How can a small helical protein hold on to a surface where acidic and basic side chains crowd around a few hydrophobic patches? Covering those patches means bringing charges close together, and each buried charge needs a partner. That was the problem posed by a DUF177 domain-containing protein from a Flavobacteriales bacterium. Every structure and outcome here was computed, and none was tested experimentally.

The target: MPIRSEHTIAFSGLKDGRHDFHYAVGAPFFQDRSDEEVHDADLRVTVELDKSPSMLVTLIHVSGTVQVDCDHCNTPLDFPLEGDQRQIFRFTGQDPNGDDEEIVGLDPHAHEVDLGHYIYECVRLALPIRRVHAPGQCDPEVELSDEPASPNEDTDAPDPRWKALEALKDQRS

The starting binder, 73 residues in three helices: QLLDEAEALFRALRRARRPNNSERRYFERLRRDFERRFKLLRRIRGSGQLEEFFEEFIRALRELLEEIERRNQ

The two are predicted to dock like this:
């Protein structure tokens, strides 16, 4: 079957039950989302969609390679990638209660669903936190020339990123 | 608590003396990656994946801080 670059499923003409969809994901996908870390990609995406009268259950699978920067030497690194993610869409017009983030409301009159955001999430969560070349594969010239960084230009800026962490702290005991 | 530990490591890294360019760049990427992953993981609140994420992030921050301190001895 041909691999589509579009990430939208037209589900209204499908009968209930399981359907499979395939997409190819490359650099434009990440550029369109302003991703500064993924410079190139050769990813295959499979979506298993299970349609029922009340919901769509999608299982997203990604595999292939992405190009990122090595965290050690800062030169390009082709990183093998594999990941999965489930996303449920319910035909209610409203999201379910806010504590169940896996289920998203979908307009009961919708004809299609755009999976782009959820494919992107799957790729990003599949990337490890630290990404480095195999031992001995970094550019030795970068290692020899690595200089002390300029002082603290970012430490004077407000750091709003910790506001989200404070919300999580309030959930403890 | 994991949040308190992550916050303490982040502050220690902001104040670390004389990181090299690769260490500073990696720290800045960790900061952005934390923010991005946190936004994504809100959708699976209560999942073991959120706790695993914090543990992996804390390990990465601690290892970076130790590397900077070791290099400056």
């Amino acid at each position: 079957m041909p691999i589509r670059s579009e990430h939208t499923i037209a589900f209204s003409g499908l009968k209930d039950g399981r359907h499979d969809f395939h997409y190819a994901v490359g650099a434009p996908f990440f550029q369109d989302r302003s991703d500064e870390e993924v410079h190139d990609a050769d990813l295959r995406v499979t979506v298993e969609l299970d349609k029922s009268p009340s919901m769509l259950v999608t299982l997203i699978h990604v595999s292939g390679t992405v190009q990122v920067d090595c965290d050690h030497c800062n030169t390009p690194l082709d990183f093998p990638l594999e990941g999965d993610q489930r996303q449920i869409f319910r035909f209610t017009g409203q999201d379910p209660n806010g504590d169940d983030e896996e289920i998203v409301g979908l307009d009961p009159h919708a004809h299609e669903v755009d999976l782009g955001h959820y494919i992107y999430e799957c790729v990003r969560l599949a990337l490890p936190i630290r990404r480095v070349h195999a031992p001995g594969q970094c550019d030795p010239e970068v290692e020899l020339s690595d200089e002390p960084a300029s002082p603290n230009e970012d430490t004077d800026a407000p750091d709003p990123r910790w506001k989200a962490l404070e919300a999580l702290k309030d959930q403890r005991s | 608590q994991l949040l308190d530990e992550a916050e303490a490591l982040f502050r220690a890294l902001r104040r670390a003396r004389r990181p090299n360019n690769s260490e500073r760049r990696y720290f800045e990427r960790l900061r952005r990656d934390f923010e991005r992953r946190f936004k994504l993981l809100r959708r699976i609140r209560g999942s073991g994946q959120l706790e695993e994420f914090f543990e992996e992030f804390i390990r990465a921050l601690r290892e970076l801080l130790e590397e900077i301190e070791r290099r400056n001895q």

Mutations were made in the binder, and the contact partners named for them belong to the target. Each variant was built on the template, the best design so far, and its mutations were kept only if it was predicted to do better.

## Variant 1: N20S+R29F+F34Y

Loop residue Asn20 hydrogen-bonded to target Asp146. On helix 2, Arg29 paired with Asp71 and bonded to the Ile129 backbone, while Phe34 touched Leu165. In silico, affinity fell far below the template's. No reliable pose emerged. Losing arginine's polar bonds was a plausible cause, though any of the three mutations could have contributed.

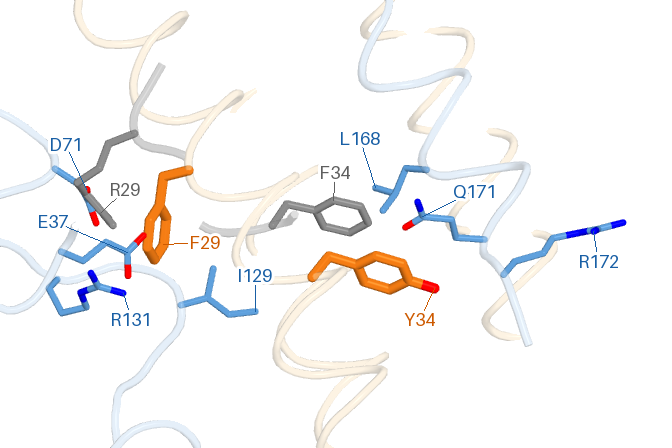
R29F and F34Y with target Glu37, Asp71, Ile129 and Leu168; old side chains are gray, new ones orange and target residues blue. Dashes in these pictures mark polar contacts in a single prediction; only those that persist from model to model count as bonds in the text.

## Variant 2: L3A+R24K

Leu3, on helix 1, rested against Leu165, Leu168 and Lys169; Arg24, on helix 2, bonded to the Ser150 backbone. These mutations left predicted binding about as it was. Ala3 kept only Lys169, while Lys24 traded its hydrogen bond for a salt bridge to Asp154, perhaps balancing the losses.

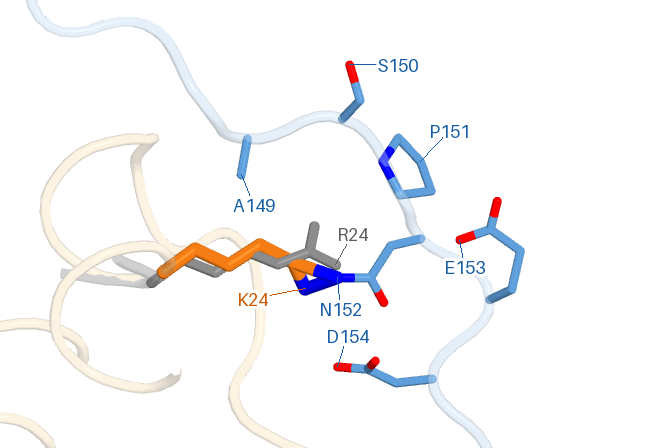
R24K with the target stretch from Ala149 to Asp154.

## Variant 3: P19Y+R36N

Loop residue Pro19 shared a backbone hydrogen bond with Ala149. Arg36, on helix 2, paired with Glu37 but lay near the like-charged Arg124. Carrying these mutations, the binder was expected to bind like the template. Tyr19 kept the backbone bond. Asn36 lost attraction and repulsion together, which may have cancelled.

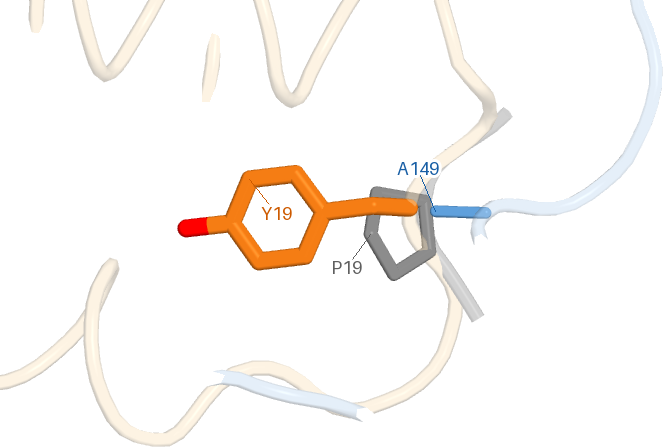
P19Y with target Ala149.

## Variant 4: R14Q+E28D+E35D

Arg14 on helix 1 grazed the loop around Ala157, while Glu28 and Glu35 on helix 2 brushed Asp154 and Arg161. Changing all three brought no real shift in modelled binding. Only Asp35 still skimmed the target, so there had probably been little to lose.

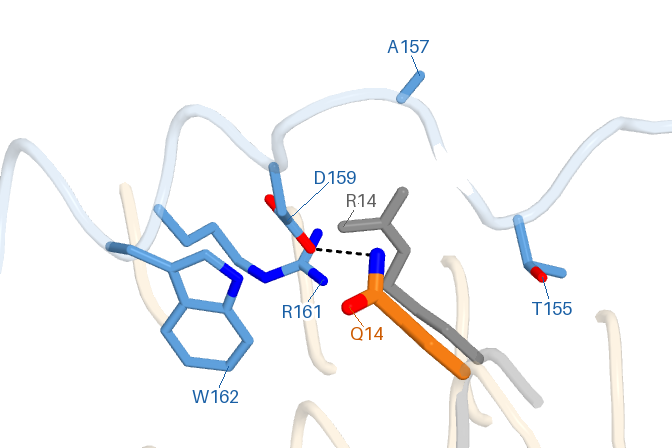
R14Q with target Thr155, Ala157 and Asp159.

## Variant 5: L30A+D33H

On helix 2, Leu30 hardly reached Ile129, while Asp33 bridged Arg124 and Arg131. The direction of predicted binding was steeply downward. The complex could not be placed reliably. Histidine lacks the negative charge those arginines invite, although shrinking Leu30 might also have loosened the binder's core.

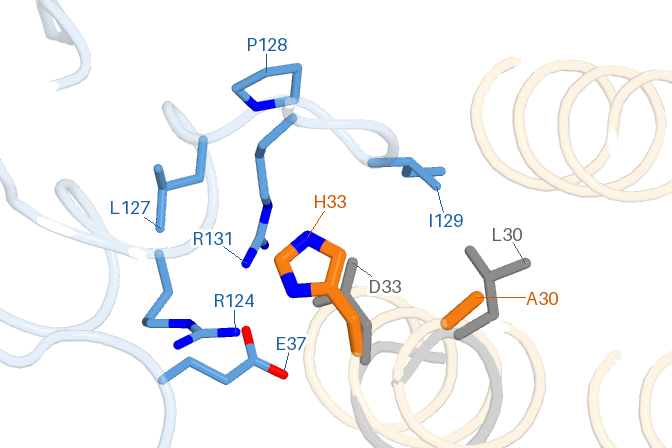
D33H and L30A, laid onto the earlier pose, with target Arg124, Ile129 and Arg131.

## Variant 6: N20T+S22N

Asn20 and Ser22, where the loop entered helix 2, both hydrogen-bonded to Asp146. Computed affinity improved, and this variant became the template. Thr20 kept that bond and also touched Glu147, while Asn22 added a bond to the Cys73 backbone. Tying two target loops together may have helped.

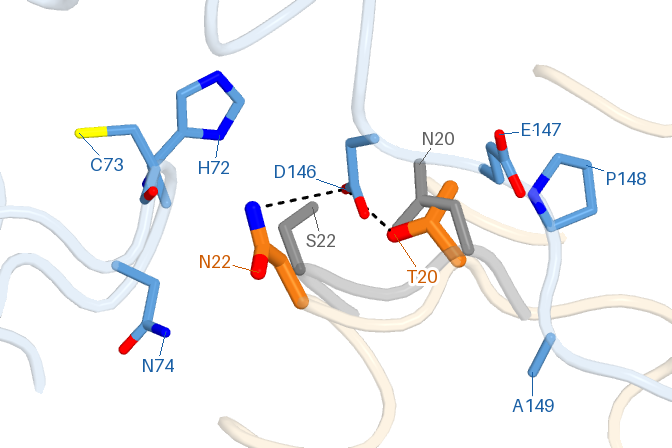
S22N and N20T with target Cys73, Asp146 and Glu147.

## Variant 7: T20N+E35F

Thr20 bonded to Asp146, and Glu35 now touched Ala164. The pair made little difference to predicted binding. Asn20 lacked the hydrogen bond, while Phe35 spread over Asp159, Arg161, Trp162 and Leu165. Either the effects offset each other or neither mattered much.

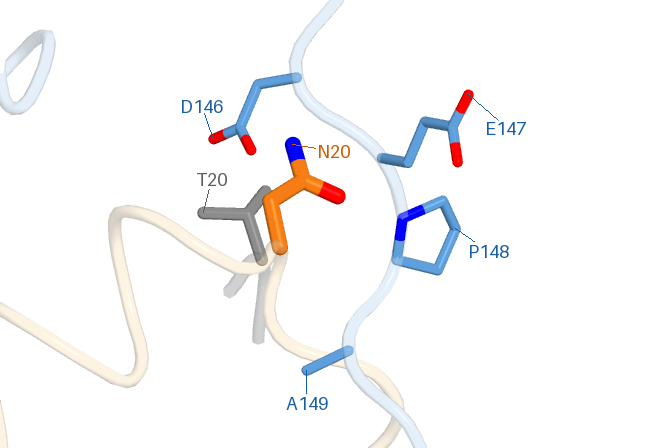
T20N with target Asp146 and Glu147.

## Variant 8: R15A+D33N

Arg15, on helix 1, paired with Asp156, and Asp33 with Arg124 and Arg131. With both replaced, the binder was predicted to bind far worse. Ala15 lost contact, and Asn33 bonded to Glu37 instead of the arginines. The binder's Arg29 also let go of Ile129 and Arg131. Asparagine nearly matches aspartate in shape, which pointed to charge, though R15A might have contributed.

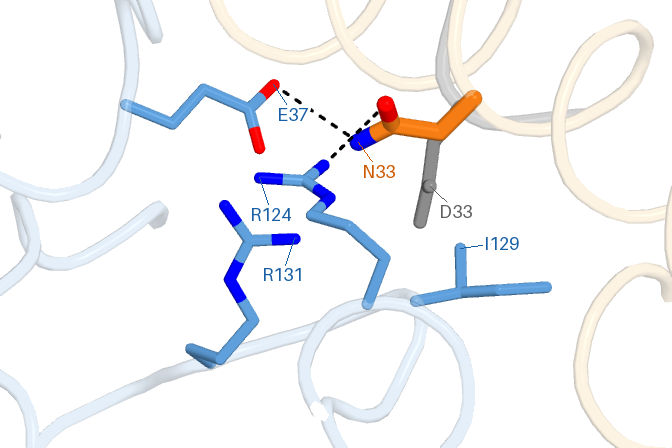
D33N with target Glu37, Arg124 and Arg131.

## Variant 9: E23D+F54N

Glu23, on helix 2, grazed Asp146; Phe54, on helix 3, lay against Leu168. These substitutions brought a decline in modelled binding. Neither new residue held a steady contact. A small polar amide suits a leucine poorly, making F54N the likelier cause.

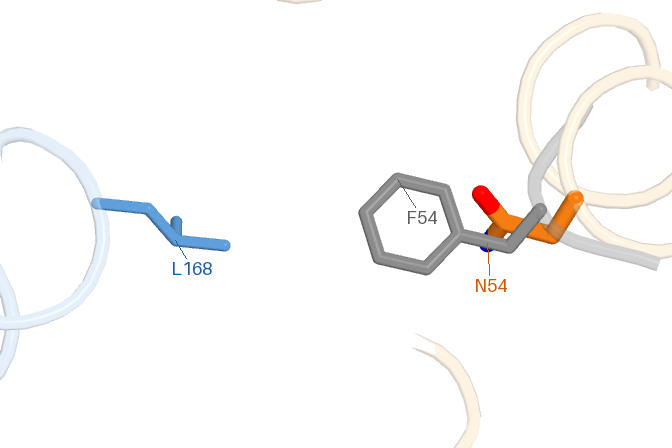
F54N with target Leu168.

## Variant 10: R29E+F34Y+R37Y

Arg29 paired with Glu37 and Asp71, Phe34 touched Leu165, and Arg37, also on helix 2, bonded to the backbones of Leu127 and Pro128. Predicted binding headed sharply down. There was no trustworthy pose. Glu29 would have faced two acids, and tyrosine could hardly reproduce arginine's bonds, but the individual effects were inseparable.

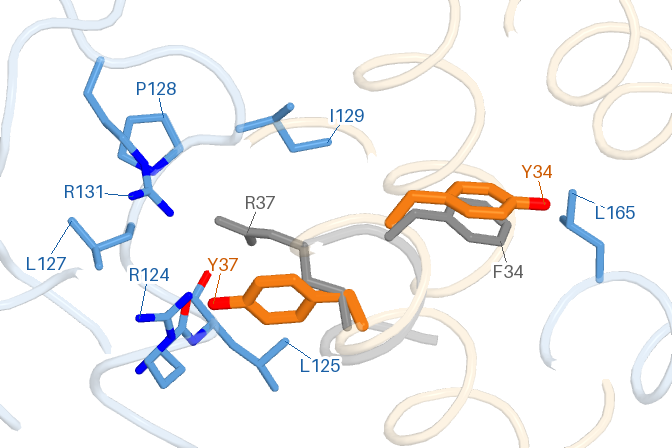
R37Y and F34Y, laid onto the earlier pose, with target Leu127, Pro128 and Leu165.

## Variant 11: L3F+L40F

Leu3 touched Leu165, Leu168 and Lys169, while Leu40, on helix 2, touched Glu121 and Leu125. In silico, affinity rose, and both mutations entered the template. Phe3 shifted to Arg172, and Phe40 extended its reach to Tyr120 and Arg124. The broader ring plausibly covered that target helix better, though neither mutation was tried alone.

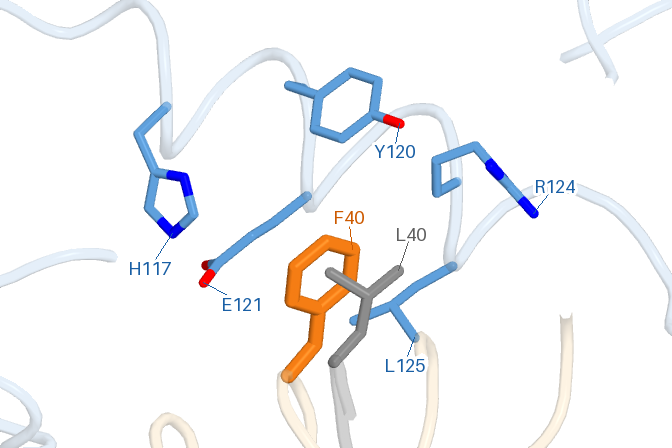
L40F with target Tyr120, Glu121, Arg124 and Leu125.

## Variant 12: R36L+S47R+F57M

Arg36 now bonded to Glu36 and Tyr120, still beside Arg124. On helix 3, Ser47 had no steady partner and Phe57 touched Ile129. Together these mutations strengthened predicted binding and joined the template. Leu36 lay against Arg124, Met57 kept Ile129, and Arg47 found no partner. Leucine may have helped by removing repulsion while keeping the packing, which Asn36 had lost.

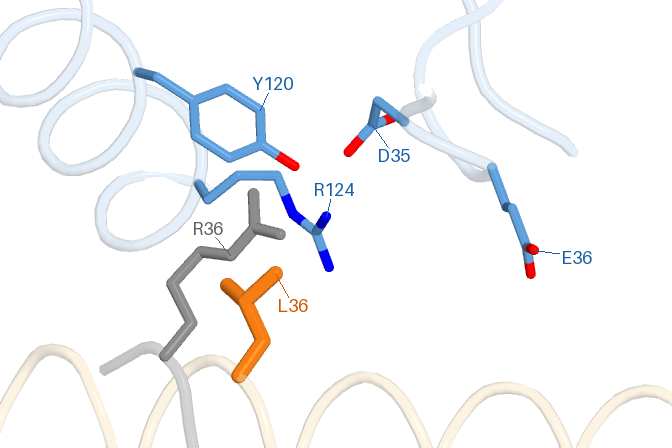
R36L with target Glu36, Tyr120 and Arg124.

## Variant 13: N22Y+D33L

Asn22 linked the His72 backbone to Asp146, and Asp33 still bridged the two arginines. Carrying this pair, the binder was expected to bind much worse. Tyr22 found Asp71 and kept its backbone bond to Asp146, but Leu33 merely touched Ile129, and the binder's Arg29 lost several contacts. The missing carboxylate was again the leading suspect.

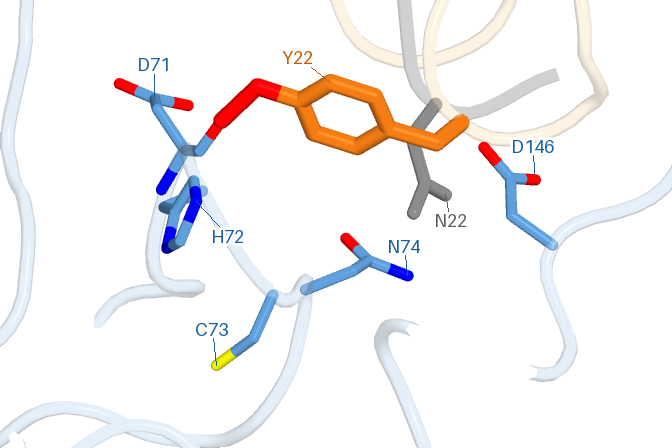
N22Y with target Asp71, His72 and Asp146.

## Variant 14: T20Y+F34E

Thr20 bonded to Asp146, while Phe34 lay against Trp162 and Leu165. Replacing both produced no clear shift in computed binding. Tyr20 touched Asp146 and Glu147, and Glu34 only brushed Arg161. The contacts did not explain why losing the ring cost so little, but the result argued against blaming F34Y for the earlier collapses.

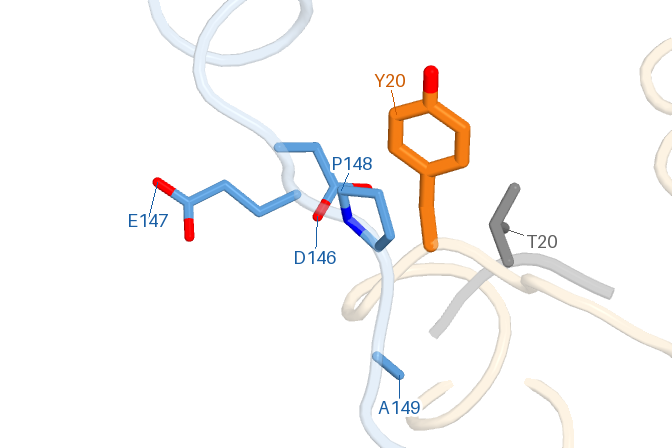
T20Y with target Asp146 and Glu147.

## Variant 15: E35A+E56Q

Glu35 touched Arg161 and Leu165; Glu56, on helix 3, bonded to the Ile129 backbone. Predicted binding stayed roughly level. Ala35 retained Leu165 and Gln56 only grazed Ile129, suggesting that neither glutamate was essential.

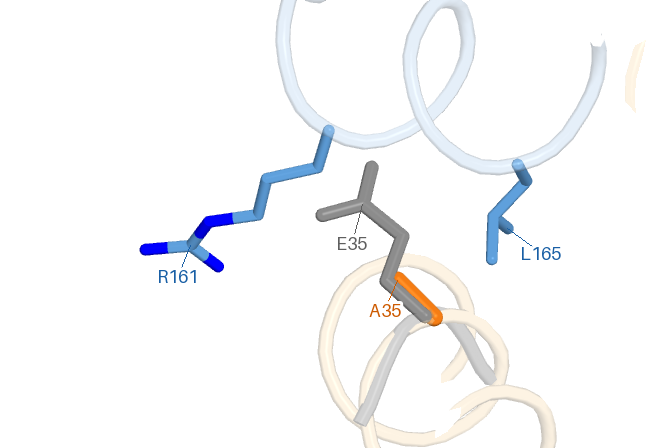
E35A with target Arg161 and Leu165.

## What the target asked of a binder

The best design was variant 12, carrying L3F+N20T+S22N+R36L+L40F+S47R+F57M. Its interface was modelled with confidence, and it was predicted to bind far better than the start.

Its sequence: QLFDEAEALFRALRRARRPTNNERRYFERLRRDFELRFKFLRRIRGRGQLEEFFEEMIRALRELLEEIERRNQ

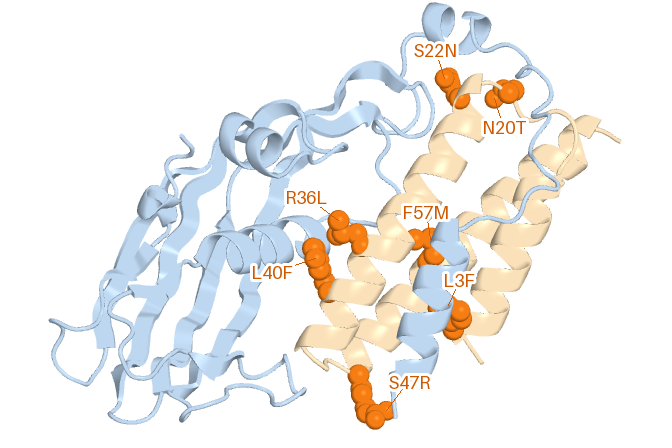
The final complex, target pale blue and binder pale orange, with side chains that differ from the start as orange spheres.

Above all, the predictions favored a charged center on binder helix 2: Asp33 between target Arg124 and Arg131, Arg29 facing target Glu37 and Asp71, and Arg37 bonding to the target backbone around Leu127. Every variant that altered one of these fared far worse, although always with other mutations alongside.

Around that center, they favored hydrophobic binder residues: Phe40 over target Tyr120 and Leu125, Leu36 against target Arg124, Met57 on target Ile129, and Phe3 by target Trp162 and Leu165. Small polar side chains, Thr20 and Asn22, suited target Asp146 and its neighbors. Binder positions 19, 20, 24, 35 and 56 appeared tolerant, and position 34 accepted glutamate. The changes to avoid, on these predictions, were neutralizing Asp33, replacing Arg29 or Arg37, and probably putting a small polar residue in place of Phe54.